# A Minibinder on the Surface of Gp20

The starting design, a 64-residue minibinder, lay against its target, Gp20, through three strands.

Target sequence: MTAAKNKKNKQFLNIKNFIPYTPEPDDTLFAGAAHLQSEDGQDWYACQQLFSADTLKITYDDNDVITCITRDISGLWPAGQSVAELPDTDENRRADISGGWQFKGGKIVQRVYSPEELRKKAEAEKVRRLAEAESAIAPLARAVKLKIATDEEFKRLEAWELYSVMVNRVDTSAPDWPDIPR

Starting binder sequence: MSLEELAEEIKEIIKEKAKELGIDATIKHNIERKGDSIVIIFIIWYKNKYGEFQVLIIEIEVPL

In silico complex, binder last:
């Protein structure tokens, strides 16, 4: 007798939309703790044992975007989210929490962005990179202004200033990001 | 430092504080995306002085 043939029929859990709730004290072993209940009425502490130890567990949000990936169900706190399990395969492990992966139709899939969504992502990245550059530039520029900058500080300032200019010129419809200075 | 390194440093701080208070705590963490931010979530399991199980959730938000 082998259990291997039965593995092909395993149904993987997908428990949706956990929100905070307060159970009756007699209905929980954890009366003093925070609690979550799924939309189908399952208590988060009670339902954890339903998940297989050897599966990949994910949380995902209202847009189906994967927000957390782990093998240890007890490390999750899925407030405002849904929880699913999948086979722990190389294909499924490709997913990350970058916002580029979704859970749809029982599967992990790469998110497909419209041209407008891609442009908006590039615009946000541009803002982030410009802010990072300003943070790096400010102290170096002050050292130069006060005439106490070392040769190394002066070269770093020039590198960050060039980077800032290049980032500002990036076309967000077809982004080509410059390398971050050393 | 990486987010995992930061999470481990914070976990050690929580362990040290629990030890100072005489609390036997189990601490788990995960790194989670929340909108446009990354959140490090710590789940702390312990018994209070009355023997009641407690769970403390600590979230630390790190902008992307």
């Amino acid at each position: 007798m082998t259990a291997a043939k039965n593995k092909k029929n395993k149904q993987f859990l997908n428990i949706k939309n956990f929100i905070p709730y307060t159970p009756e004290p007699d209905d929980t072993l954890f009366a003093g703790a925070a609690h979550l209940q799924s939309e189908d009425g399952q208590d988060w502490y009670a339902c954890q044992q339903l998940f297989s130890a050897d599966t990949l567990k994910i949380t995902y949000d209202d847009n189906d975007v994967i927000t957390c990936i782990t093998r240890d169900i007890s490390g999750l706190w899925p407030a405002g989210q849904s929880v699913a399990e999948l086979p722990d395969t190389d294909e499924n492990r490709r997913a990350d929490i970058s916002g580029g992966w979704q859970f749809k139709g029982g599967k992990i899939v790469q998110r497909v962005y419209s041209p407008e969504e891609l442009r908006k992502k590039a615009e946000a990245e541009k803002v982030r990179r410009l802010a990072e550059a300003e943070s790096a530039i400010a102290p170096l520029a002050r050292a130069v202004k006060l005439k106490i900058a070392t040769d190394e500080e002066f070269k770093r300032l020039e590198a960050w200033e060039l980077y800032s200019v290049m980032v500002n010129r990036v076309d967000t419809s077809a982004p080509d990001w410059p390398d971050i200075p050393r | 430092m990486s987010l995992e390194e930061l999470a481990e440093e914070i976990k050690e701080i929580i362990k040290e504080k629990a030890k100072e208070l005489g609390i036997d705590a189990t601490i788990k963490h995960n790194i989670e995306r929340k909108g446009d931010s990354i959140v490090i979530i710590f789940i702390i399991w312990y018994k209070n002085k009355y023997g009641e199980f407690q769970v403390l959730i600590i979230e630390i938000e790190v902008p992307l």

All structures and binding effects described here came from computational prediction, not laboratory measurement.

The binder's first strand carried the polar contacts, including a backbone hydrogen bond from Arg33 to target Thr67. Its second and third strands turned hydrophobic side chains toward target Phe30, Tyr45, Leu76 and Trp77. Each mutant was made from the running best, initially this design.

## Across the three strands

The first mutant had leucine in place of Lys28, aspartate in place of Glu32 and arginine in place of Gln54. Lys28 had formed a salt bridge with target Asp72 and a hydrogen bond with Ser74, Glu32 had hydrogen-bonded to target Gln81, and Gln54 had touched target Gly32. Compared with the running best, the combination was predicted to reduce affinity greatly. Arg54 bonded to the backbone of target Ala31, but uncharged leucine and shorter aspartate lost the original polar links. Those losses probably mattered, though no mutation was tested alone.

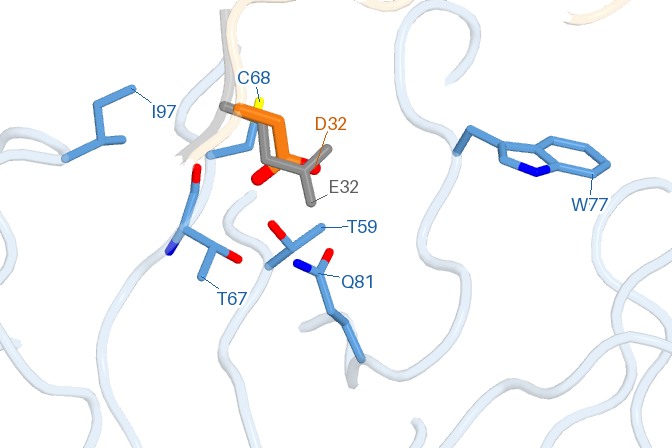
Aspartate in place of Glu32 near target Thr67 and Gln81, with the old side chain gray, the new one orange and target residues blue. These views use one predicted model apiece and draw its polar contacts as dashes; the discussion ignores those that don't recur across predictions.

Isoleucine in place of Val55 enlarged a third-strand residue resting against target Ala33 and Tyr45. Its predicted affinity roughly equaled that of the running best. Isoleucine met the same partners, so its extra carbon apparently added little.

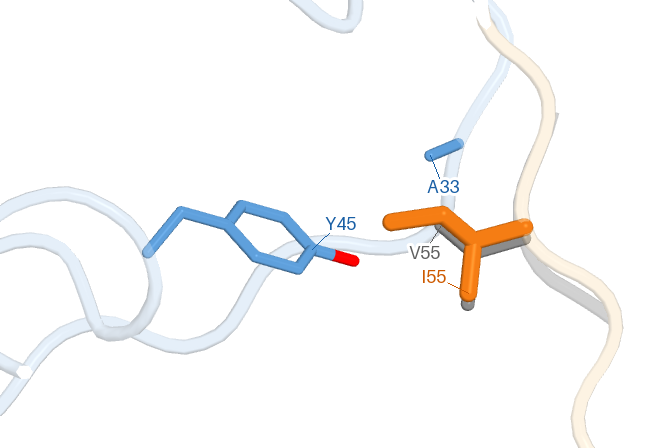
Isoleucine in place of Val55, beside target Ala33 and Tyr45.

Valine in place of Ile43 shortened a second-strand side chain touching target Gly75 and Leu76. The predicted outcome was an improvement, and this mutant became the running best. Valine touched only Gly75, but binder Asn30 gained a hydrogen bond to target Thr70, and binder Trp45 gained one to the backbone of target Ser74. Less bulk may have let these neighbors settle closer.

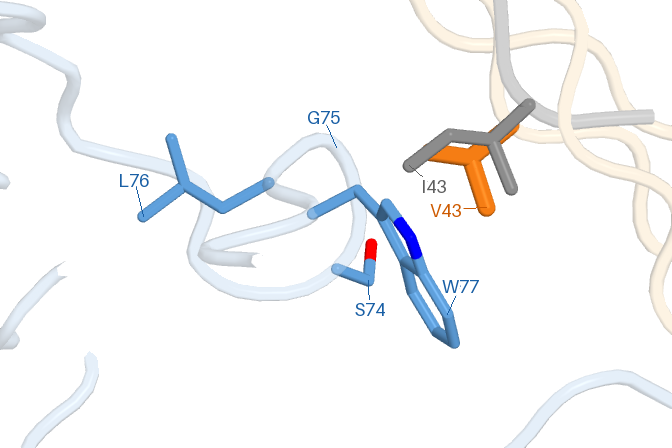
Valine in place of Ile43, beside target Gly75 and Leu76.

## Along the first strand

Tyrosine in place of Ile31 put a ring where the binder had only grazed target Thr67, Cys68 and Ile97. It greatly weakened predicted binding. Tyrosine pressed against those residues and made a backbone hydrogen bond with target Gln81, but binder Lys28, Asn30 and Glu32 each lost packing. The ring probably displaced the strand.

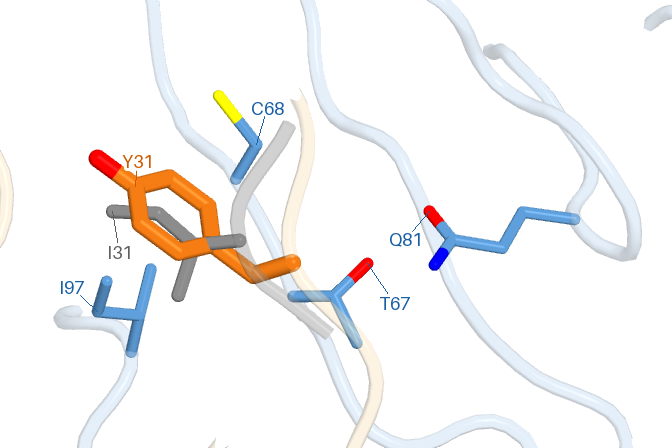
Tyrosine in place of Ile31 near target Thr67, Cys68 and Ile97, with the old binder laid onto the new pose.

Another mutant combined glutamine in place of both Glu32 and Arg33 with valine in place of Ile57. Glu32 had bonded to target Gln81, Arg33 had reached target Ile97, Ser98 and Gly99, and Ile57 had touched target Trp77. The set was predicted to reduce affinity. Gln32 and Val57 kept the old contacts, while Gln33 lost Ser98 and Gly99. Removing the charges might also have mattered, but the causes could not be separated.

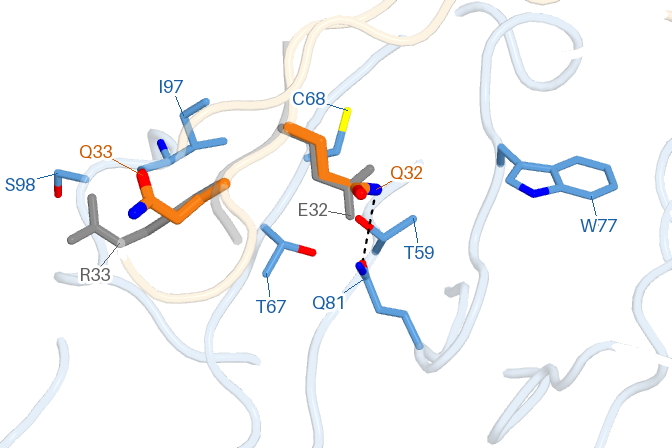
Glutamine in place of Glu32 and Arg33, near target Thr67, Gln81, Ile97 and Ser98.

Tyrosine in place of Glu32 changed a residue that lay against target Thr67 and Cys68 and bonded to Gln81. Its predicted affinity exceeded that of the running best, and it was carried forward with Val43. Tyrosine gave up the Gln81 bond, contacted target Cys68, Leu76 and Trp77, and hydrogen-bonded to the Trp77 backbone. A ring with a polar tip plausibly suited this hydrophobic patch and its exposed backbone.

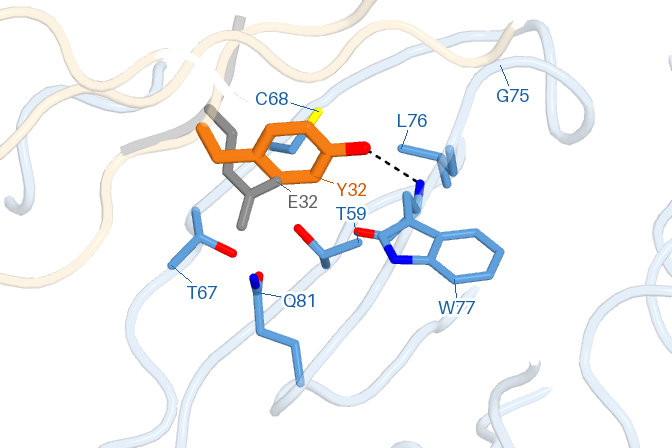
Tyrosine in place of Glu32, among target Cys68, Leu76, Trp77 and Gln81.

Methionine in place of Arg33 removed a charged residue that touched target Ile97 and bonded to the Ser98 backbone. The predicted outcome was essentially no change. Methionine lost Ser98 but kept the Ile97 contact and the backbone bond to target Thr67, suggesting that arginine's charged tip was dispensable.

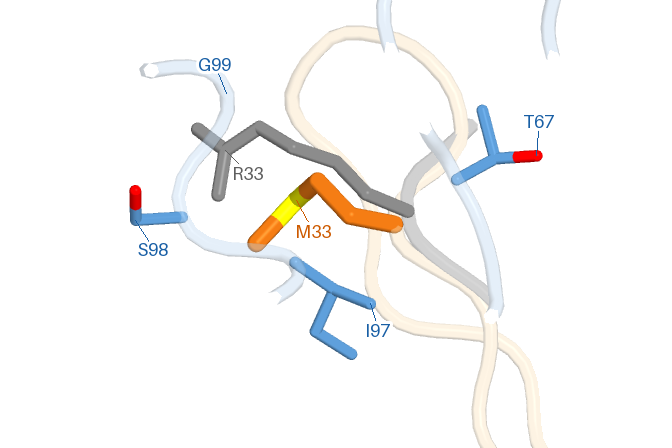
Methionine in place of Arg33, near target Thr67, Ile97 and Ser98.

Alanine in place of Asn30 removed an amide that hydrogen-bonded to target Thr70 and the Gly75 backbone. It left predicted binding about as it was. Alanine merely brushed target Cys68, Gly75 and Leu76. The lost bonds may have been worth little more than the amide's bonds to water.

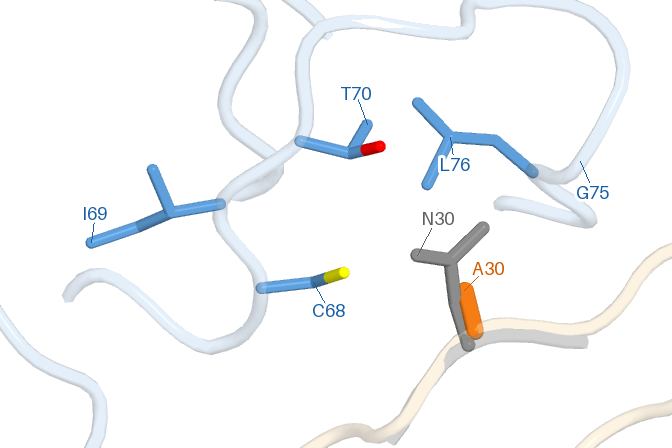
Alanine in place of Asn30, near target Cys68, Thr70, Gly75 and Leu76.

Valine in place of Tyr32 removed the ring from target Leu76 and Trp77, along with its hydrogen bond. The mutation was predicted to preserve affinity. Valine sat against target Thr67 and Cys68, while binder Arg33 gained a bond to the backbone of target Ile97. A compact, strand-favoring residue apparently offered another way to fit.

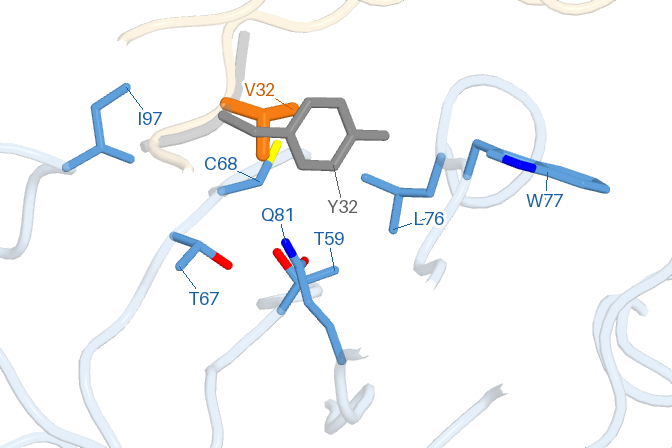
Valine in place of Tyr32, near target Thr67, Cys68, Leu76 and Trp77.

## The loops and adjoining strands

Proline in place of Asp24 altered a loop residue with no lasting target contact. Its predicted affinity approximately matched that of the running best. Proline also stayed clear of the target, which probably explained the tolerance.

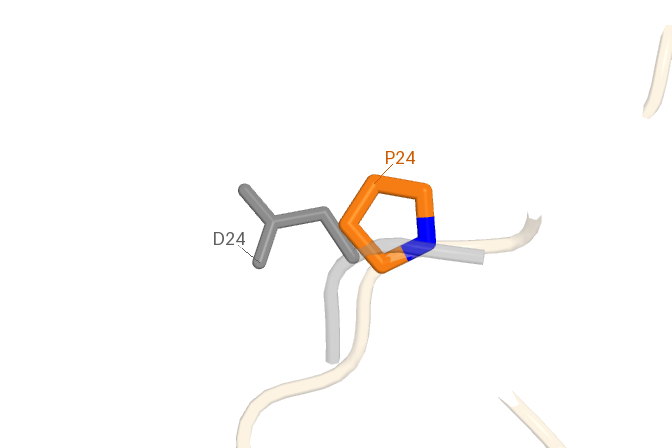
Proline in place of Asp24, with no target residue close enough to be drawn.

Glutamine in place of Asn30 came with tyrosine in place of Phe53 and isoleucine in place of Gln54. Asn30 had bonded to target Thr70 and Gly75, Phe53 had touched target Phe30, and Gln54 had lacked a steady partner. The predicted outcome was a loss. Tyr53 kept its partner, Ile54 reached target Gly32, and Gln30 lost the Gly75 bond. Since alanine had shed that bond harmlessly, crowding by the longer glutamine or either third-strand mutation seemed a likelier cause.

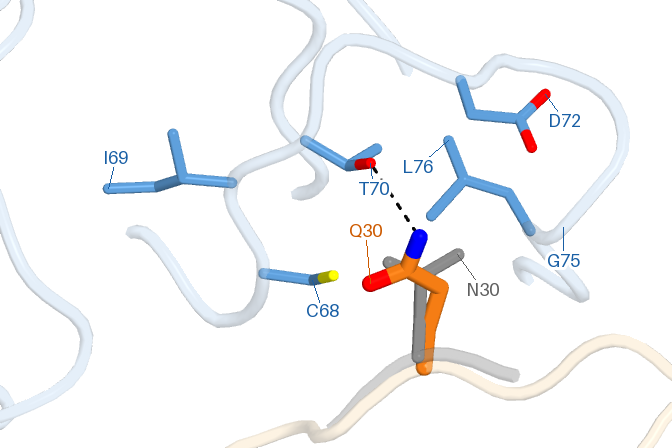
Glutamine in place of Asn30, near target Cys68, Thr70, Gly75 and Leu76.

Phenylalanine in place of Tyr32 deleted the hydroxyl from the residue bonded to the backbone of target Trp77. It weakened predicted binding. The ring kept target Cys68 and Leu76 but exchanged Trp77 for Thr59 and Gln81. Because valine had been tolerated, the hydrogen bond was not essential in itself; rather, a bulky ring seemed to need that anchor to sit well.

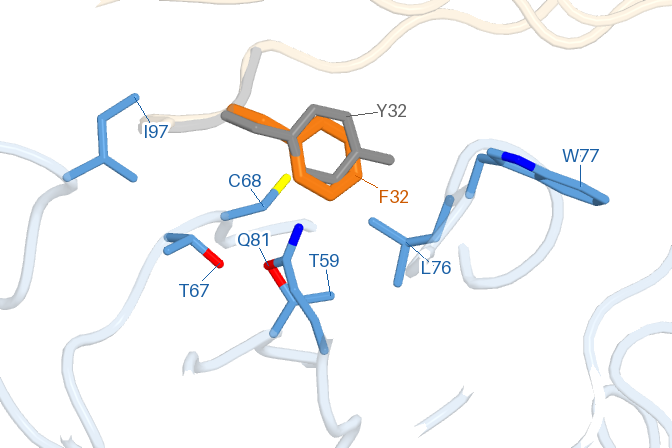
Phenylalanine in place of Tyr32, among target Thr59, Cys68, Leu76, Trp77 and Gln81.

Valine in place of Ile57, now alone, trimmed the third-strand residue touching target Trp77. It was predicted to preserve affinity, and valine retained the contact. This suggested that the glutamines at positions 32 and 33 had caused the earlier loss, although the background had since changed.

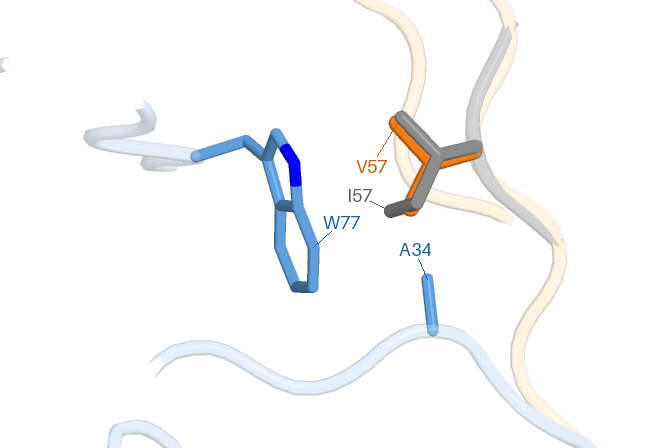
Valine in place of Ile57, beside target Ala34 and Trp77.

Asparagine in place of Arg33 was combined with methionine in place of Lys34 and tyrosine in place of Trp45. Arg33 had contacted target Thr67, Ile97 and Ser98, the loop residue Lys34 had skimmed target Ala79 and Gln81, and Trp45 had rested against target Ser74. The mutant's predicted affinity exceeded that of the running best, and all three mutations were carried forward. Asn33 bonded to the backbone of target Ile97, Met34 lay against target Thr67 and Gln81, and binder Tyr45 bonded to the backbone of target Ser74. Better loop packing and a well-placed polar group were both plausible contributors.

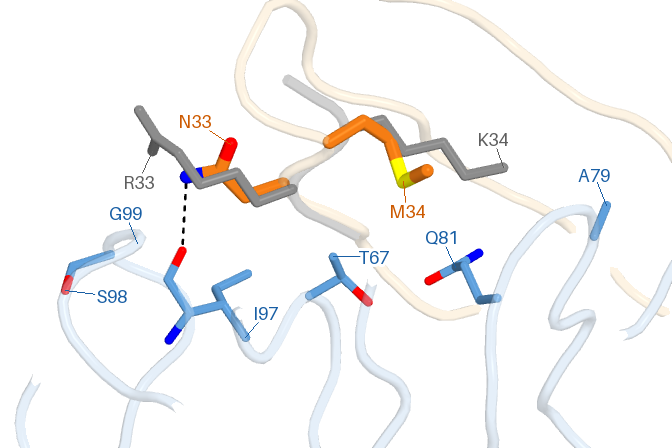
Asparagine in place of Arg33 and methionine in place of Lys34, near target Thr67, Gln81 and Ile97.

Arginine in place of Asn33 reversed one of those mutations, at a residue bonded to the backbones of target Thr67 and Ile97. The predicted outcome was little change, so asparagine stayed. Arginine lost the Ile97 hydrogen bond but still touched that residue and bonded to Thr67. The preceding gain therefore probably came from the binder's Met34, Tyr45 or both.

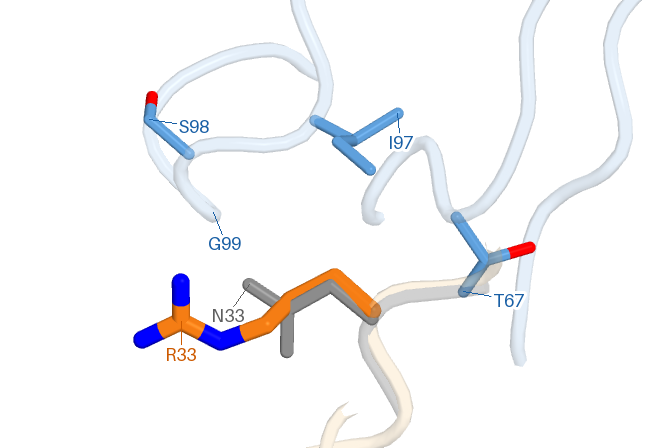
Arginine in place of Asn33, near target Thr67, Ile97 and Ser98.

## What the Gp20 surface asks of a binder

The best design carried Tyr32, Asn33, Met34, Val43 and Tyr45. It was predicted to bind far better than the starting design, with a confidently modelled interface.

Final binder sequence: MSLEELAEEIKEIIKEKAKELGIDATIKHNIYNMGDSIVIIFVIYYKNKYGEFQVLIIEIEVPL

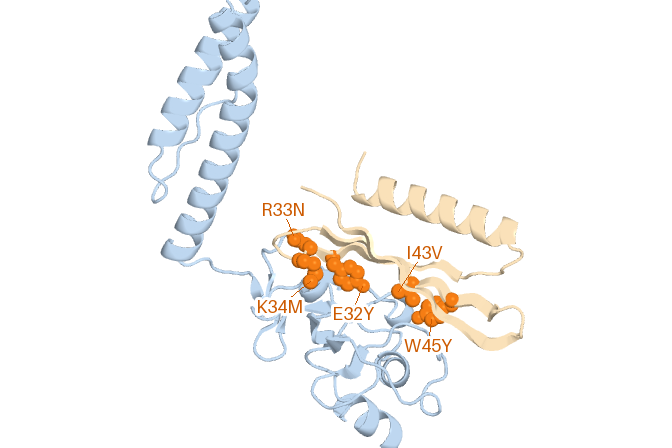
The final complex, with the target pale blue, the binder pale orange and side chains that differ from the start as orange spheres.

The predictions favored a first strand bonded through the backbone at position 33 to target Thr67, with arginine, methionine or asparagine serving about equally there. Position 32 suited tyrosine or valine beside target Cys68, and position 43 preferred valine to isoleucine against target Gly75. Methionine at 34 and tyrosine at 45 were favored together, though never separated. Lys28, paired with target Asp72, seemed worth keeping, while position 30 did not need its amide.

Elsewhere, the favored design kept hydrophobic cover: Phe53 against target Phe30, Val55 against target Phe30 and Tyr45, and Ile41 and Ile57 against target Trp77. Valine and isoleucine were interchangeable at 55 and 57. The predictions argued against tyrosine at 31, phenylalanine at 32 and, less certainly, combined mutations that stripped the first strand's charges or lengthened residue 30.